# Designing a minibinder for a ferredoxin

The target is a ferredoxin from Gammaproteobacteria.

Target sequence: MKQITVTDMQGQTREVEINPGWSLMELLRENDYDEILAMCGGACSCATCHVHIRNADQLKLPPVEEDEEMLLMTTEAYDAERSRLSCQIPMTEAMDGMQVQIVEMD

Starting binder, 86 residues: SRLIRVLRRNIRRFKGELELIQLRKMSKILLLAVERGEADKARRFHELQSRRIIDFARREYPQYLPLVREVIDEVRDAVDEWLAEN

A model of the two together, with the target as the first chain:
Amino acid sequence: MKQITVTDMQGQTREVEINPGWSLMELLRENDYDEILAMCGGACSCATCHVHIRNADQLKLPPVEEDEEMLLMTTEAYDAERSRLSCQIPMTEAMDGMQVQIVEMD
Amino acid sequence: SRLIRVLRRNIRRFKGELELIQLRKMSKILLLAVERGEADKARRFHELQSRRIIDFARREYPQYLPLVREVIDEVRDAVDEWLAEN
């Protein structure tokens, strides 16, 4: 079973099974992480799907495109090493062990 | 400049307006680009974000489409004016 770990803003950690073919945003929403508001539906225009990936340097993630980076940089929780828009990450089995931290929306 | 004033007004104006958050975020992106001296990107970012915002509003919040177009047009005019001066 391939899975990620998700830590919410209260520090509670759950293991979530990877569903290839979903974005990370869809996976989080389907597993009841309502803090992921997803107001733009994944259009890369609102940043309400912003997460930190604590071990991003250990994973083969899609590159951060310029528009994603600029949008992330408008957020208070921006971390150049960890910040991603979860809608921009299609899940793959190679992402087994990804450590996702839910961050506060601003 | 008029661009900076328009962008700051939009950021304040749309604070807490979840259905209009994309307008606020577009304004923040453009303000950040201007502040970093990357104003050459401002037209490209405005065009990209405007297309996304209009497409989303048409699908999900069509009642806001007139306002969205008005804000997008005002920002475009301010970007064009700013680029002509710089």
């Amino acid at each position: 079973m391939k899975q990620i770990t998700v830590t919410d803003m209260q520090g509670q950690t759950r293991e979530v099974e990877i569903n290839p073919g979903w974005s990370l945003m869809e996976l989080l929403r389907e597993n009841d992480y309502d803090e992921i508001l997803a107001m733009c539906g994944g259009a890369c225009s609102c940043a309400t799907c912003h997460v930190h990936i604590r071990n991003a340097d250990q994973l083969k993630l899609p590159p951060v495109e310029e528009d994603e980076e600029m949008l992330l940089m408008t957020t208070e929780a921006y971390d150049a090493e960890r910040s991603r828009l979860s809608c921009q990450i299609p899940m793959t089995e190679a992402m087994d062990g990804m450590q996702v931290q839910i961050v506060e929306m601003d | 400049s008029r661009l900076i004033r328009v962008l700051r007004r939009n950021i304040r104006r749309f604070k807490g307006e979840l259905e209009l958050i994309q307008l606020r975020k577009m304004s923040k992106i453009l303000l950040l680009a201007v502040e970093r001296g990357e104003a050459d990107k401002a037209r490209r970012f405005h065009e990209l974000q405007s297309r996304r915002i209009i497409d989303f509003a048409r699908r999900e919040y069509p009642q806001y489409l007139p306002l969205v177009r008005e804000v997008i047009d005002e920002v475009r005019d301010a970007v064009d004016e700013w680029l002509a001066e710089n």

All structures and effects on binding described here were computed, not measured.

## Helices 2 and 3 facing the target's acidic residues

R44G, in the binder's helix 3, was predicted to be tolerated. Arg44 had formed a salt bridge with target Glu66, whereas glycine made no steady contact. That bridge seemed dispensable, perhaps because binder Lys41 also paired with Glu66. The starting design remained the reference.

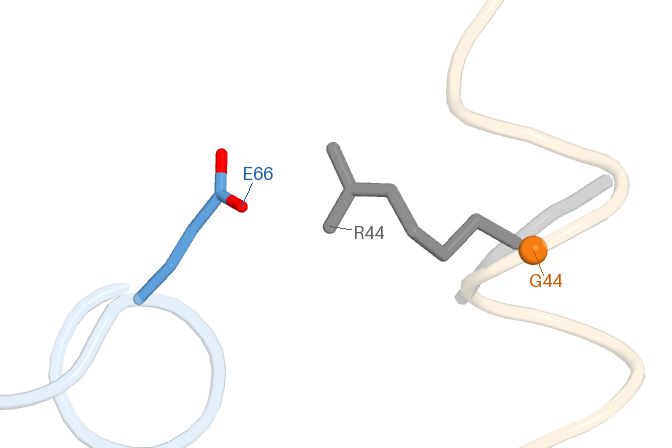
R44G beside target Glu66, with the old side chain in gray, the new one in orange and the target in blue. Only one of the repeated predictions is pictured each time, with dashes for its possible hydrogen bonds; the text counts only contacts that most of the models share.

K25S, in helix 2, gave a better predicted binder and became the reference. Lys25 had touched target Cys46 and Leu71 and paired with Asp106, while serine kept only Cys46. Binder Lys28 took over the Asp106 salt bridge, and binder Arg52 settled against target Cys44, so the benefit may have come through other side chains.

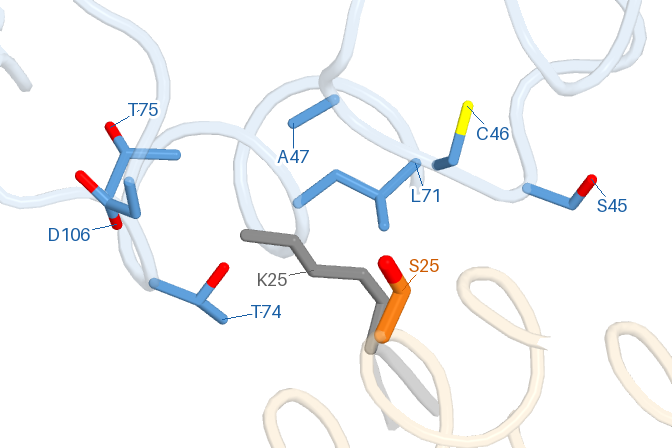
K25S with target Cys46, Leu71 and Asp106.

Predicted binding was weaker with K41R/R52K, both in helix 3, and the pair was dropped. Arg41 kept the bridge to target Glu66 and added Met70. Lys52 preserved arginine's bridge to target Asp67 and its hydrogen bonds to the Ala43 and Cys44 backbone, but no longer nestled against Cys44. Arginine's broad, flat tip may fit there better, although neither substitution was tested alone.

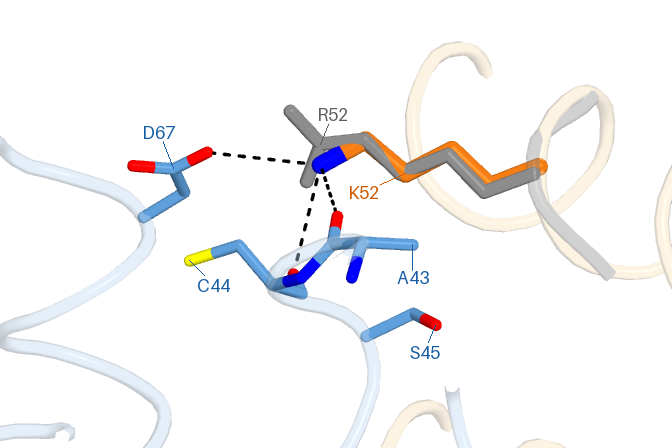
R52K with target Ala43, Cys44, Ser45 and Asp67.

K28H/K41D, spanning helices 2 and 3, was strongly disfavored by the calculation. The binder's lysines had formed salt bridges with target Asp106 and Glu66, respectively, and the variant could not be placed reliably on the target. Removing positive charge while putting an aspartate near Glu66 plausibly spoiled the electrostatic match.

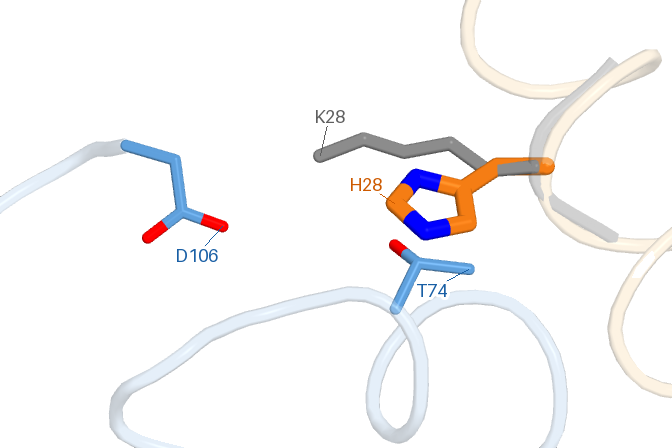
K28H with target Thr74 and Asp106.

K28I/F56Y was predicted to be highly damaging. Lys28 had touched target Thr74 and paired with Asp106, while Phe56, in helix 3, had rested against target Cys40. Again the binding arrangement was uncertain, leaving the lost charge and the added hydroxyl as possible causes.

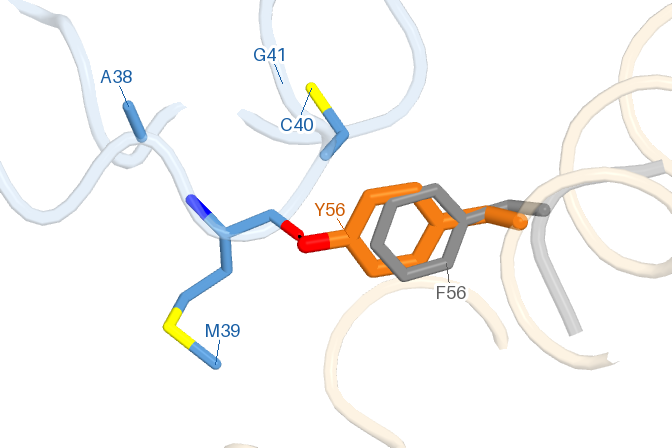
F56Y with target Met39, Cys40 and Gly41.

L48R, in helix 3, made a poorer predicted binder and was not kept. Leucine had lain against target Asp67, and arginine added salt bridges to both Glu66 and Asp67. However, binder Lys41 lost its bridge to Glu66, Phe45 lost contact with that same residue, and Leu32 left target Met70. In this setting, the new bridges apparently did not repay the disruption.

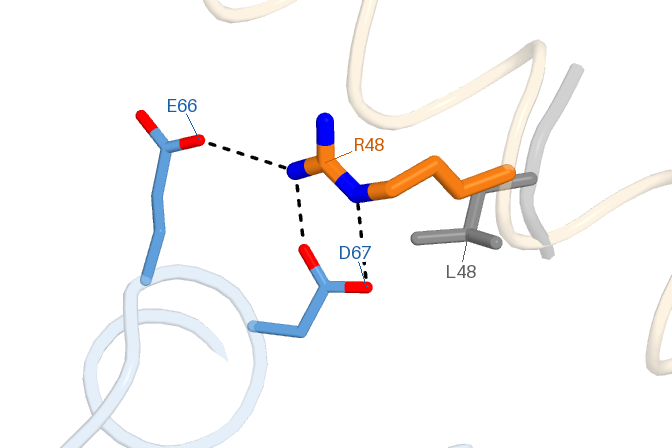
L48R with target Glu66 and Asp67.

## The target's cysteine-rich loop and nearby helix

Q22F, in helix 2, weakened predicted binding sharply. Glutamine had touched target Cys40 and hydrogen-bonded to Ser45. Phenylalanine lay against Met39, Ser45 and Cys46 but could not supply that bond. Although binder Leu18 and Ile21 gained contacts, this site appeared to prefer a slimmer, polar side chain.

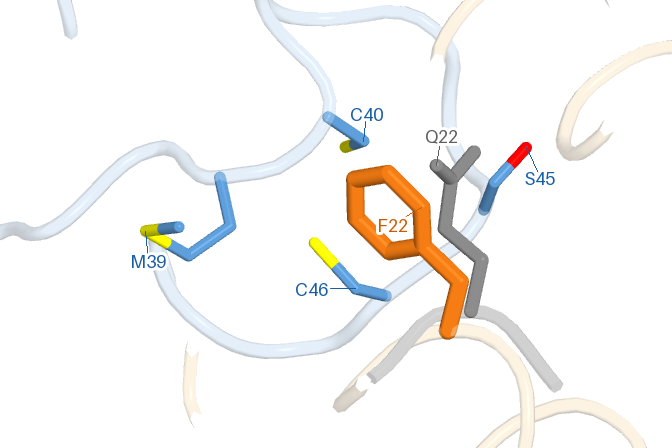
Q22F with target Met39, Cys40, Ser45 and Cys46.

F45M, in helix 3, was predicted to be advantageous and joined K25S in the reference. Phenylalanine had touched target Glu66 and Met70; methionine touched Glu66 and Asp67. Binder Lys41 now reached Met70, while Arg52 eased away from Cys44. A flexible side chain may fit this target helix more comfortably than a rigid ring.

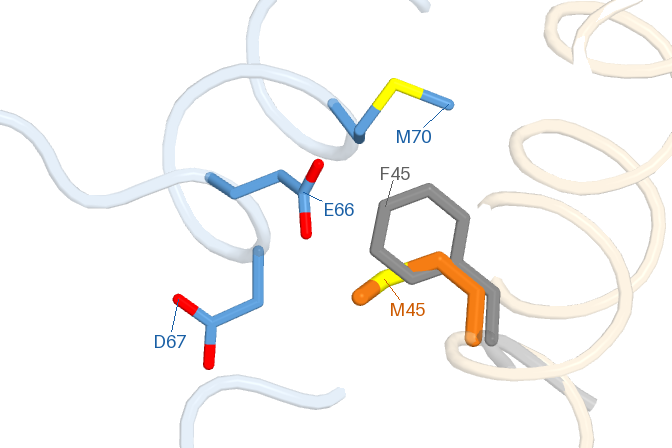
F45M with target Glu66, Asp67 and Met70.

The calculation strongly disfavored E19S/Q49H. Binder loop position 19 only grazed target Met39 with either side chain. In helix 3, Gln49 had hydrogen-bonded to the target's Cys44 backbone, whereas histidine touched Ser45 and Leu71 without that bond. Binder Lys28 and Ile29 also lost interactions with target Thr74. Q49H is the likelier cause, but it was not isolated.

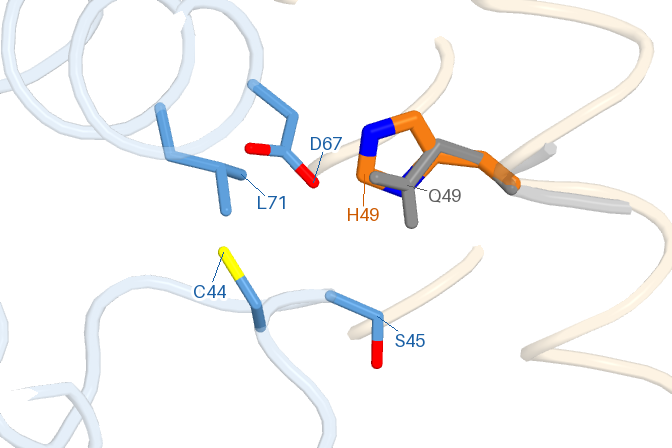
Q49H with target Cys44, Ser45 and Leu71.

L18Q/F56V left predicted binding about the same, and the reference stood. Gln18, in the binder's loop, touched target Met39 as leucine had. Val56 barely reached Cys40, where phenylalanine had rested, and binder Met45 left target Glu66. New contacts may have compensated, including a hydrogen bond from binder Tyr61 to the target's Met39 backbone.

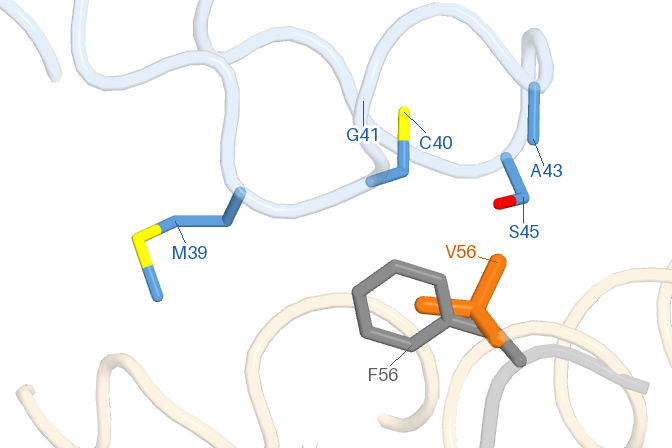
F56V with target Met39, Cys40, Ala43 and Ser45.

Q22Y/R52W was a much poorer predicted binder, with no dependable placement on the target. It removed Gln22's hydrogen bond to target Ser45, along with Arg52's bonds to the loop backbone and its bridge to Asp67. Bulky rings probably could not reproduce this polar network.

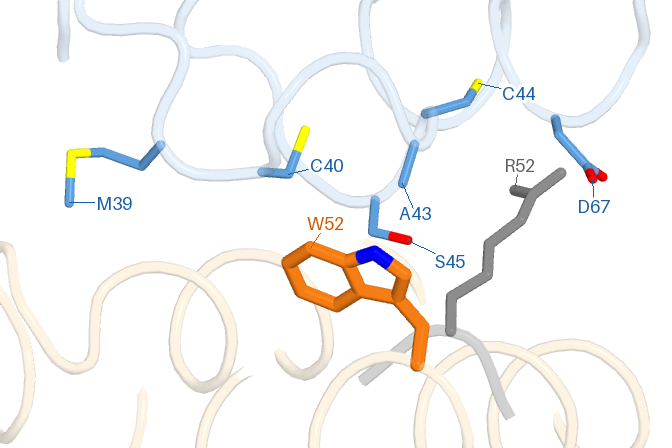
R52W with target Ala43, Cys44, Ser45 and Asp67.

Predicted binding was stronger with S25Y/L48R, and both substitutions entered the reference. Tyr25 extended serine's contact with target Cys46 to Ala47 and Leu71. Arg48 replaced leucine's contact with salt bridges to target Glu66 and Asp67, and binder Gln49 gained a hydrogen bond to Asp67. These gains apparently outweighed the loss of binder Lys28's polar bonds to target Thr74 and Asp106. L48R had been disfavored earlier, so its effect may depend on Tyr25 or Met45, though this pair did not separate the contributions.

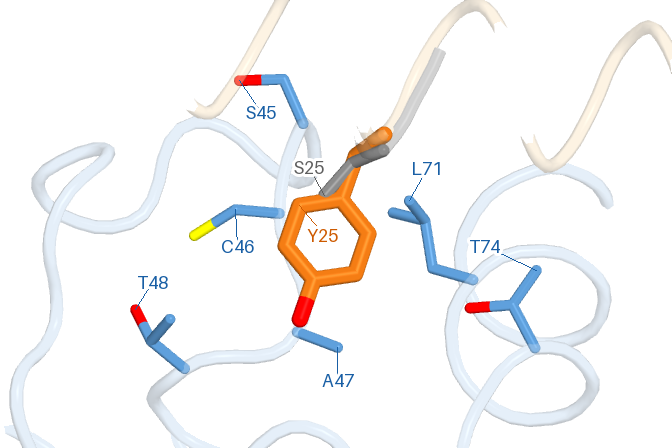
S25Y with target Cys46, Ala47 and Leu71.

## Along helix 2 and the loop before it

Q22Y on its own was predicted to be damaging. Tyrosine still touched target Ser45 but lost glutamine's hydrogen bond to it and the contact with Cys40. Binder Gln49 picked up a hydrogen bond to Ser45, which evidently did not make up the difference. As with phenylalanine, a ring seemed ill suited here.

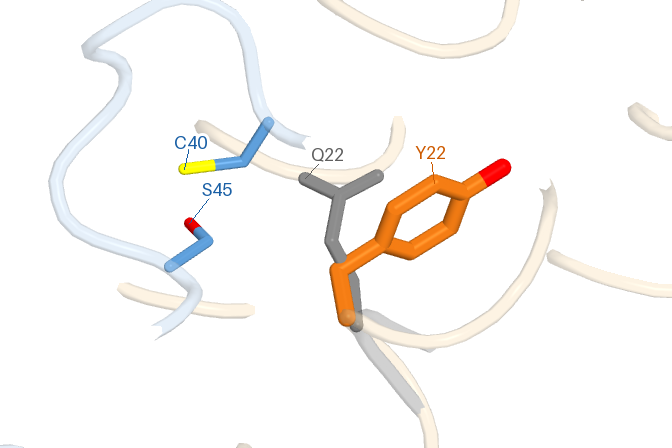
Q22Y with target Cys40 and Ser45.

Y25D was tolerated in the calculation, and the reference kept tyrosine. Aspartate maintained contact with target Cys46 and Leu71 and hydrogen-bonded to the backbone of Ala47, which the ring had simply touched. Binder Lys28 regained its bridge to target Asp106. Polar bonds could apparently stand in for aromatic packing at this position.

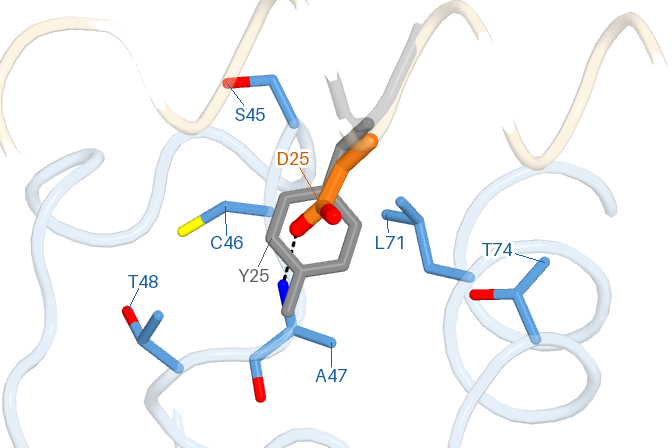
Y25D with target Cys46, Ala47 and Leu71.

A33N, in helix 2, gave weaker predicted binding. Both side chains only brushed target Met70, while binder Lys28 and Met45 gained interactions elsewhere. The contacts did not explain the result, though asparagine generally favors helices less than alanine does.

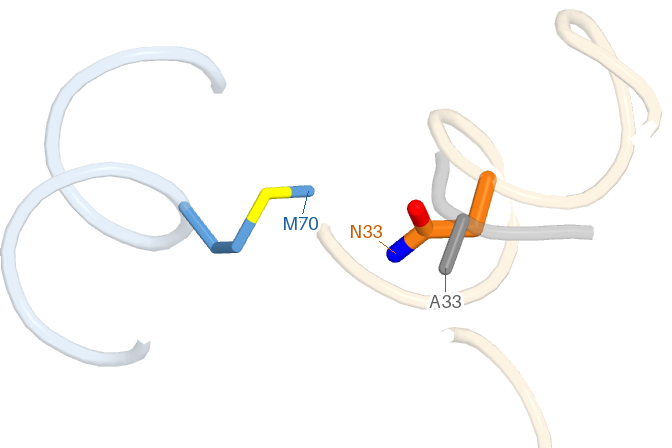
A33N beside target Met70.

L18V made little difference to predicted binding and was not adopted. Valine touched target Met39 just as leucine and glutamine had, suggesting that this binder loop position is permissive.

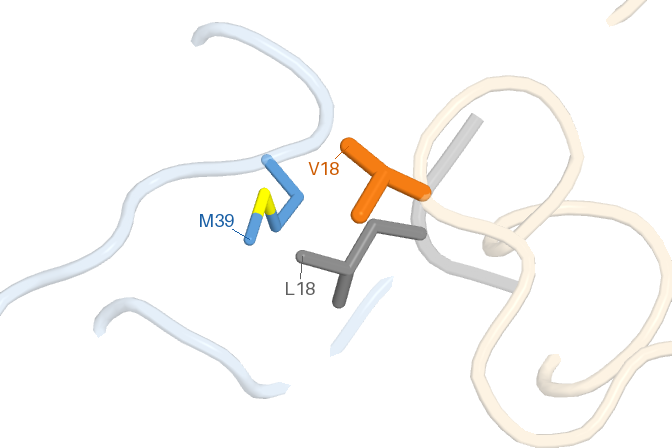
L18V beside target Met39.

## What this ferredoxin wants from a binder

The best design was the reference established by S25Y/L48R. It differed from the start by K25Y, F45M and L48R and was a far better predicted binder, with a confidently modelled interface.

Final sequence: SRLIRVLRRNIRRFKGELELIQLRYMSKILLLAVERGEADKARRMHERQSRRIIDFARREYPQYLPLVREVIDEVRDAVDEWLAEN

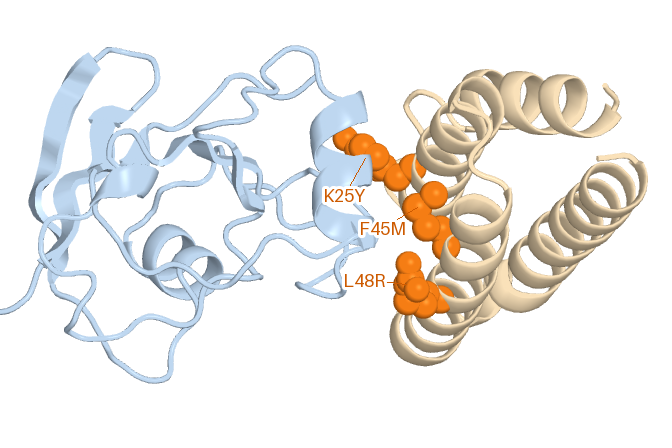
The final complex, with the target in pale blue, the binder in pale orange and the side chains that differ from the start as orange spheres.

The predictions favor precise polar contacts with the target's cysteine-rich loop. Binder Gln22 bonded to Ser45, while binder Gln49 and Arg52 linked the target's Cys44 backbone to Asp67. Every variant that altered one of these positions was disfavored, although only position 22 was changed alone.

Around target Glu66 and Asp67, the predictions favor positive side chains and a flexible methionine at binder position 45. Arg48 belonged to an improved design only alongside Met45 and Tyr25, and Arg44 was dispensable in the starting design. Hydrophobic contacts completed the modelled interface: binder Ile29, Leu32 and Met45 covered target Met70, and binder Ile21 met target Met39. Position 25 accepted serine, tyrosine or aspartate, and position 18 was also forgiving.

The calculations argue against aromatic rings at binder position 22 and asparagine at 33. Less certainly, because the evidence came from paired substitutions, they also discourage replacing Lys28, Gln49 or Arg52, or placing a negative charge at position 41.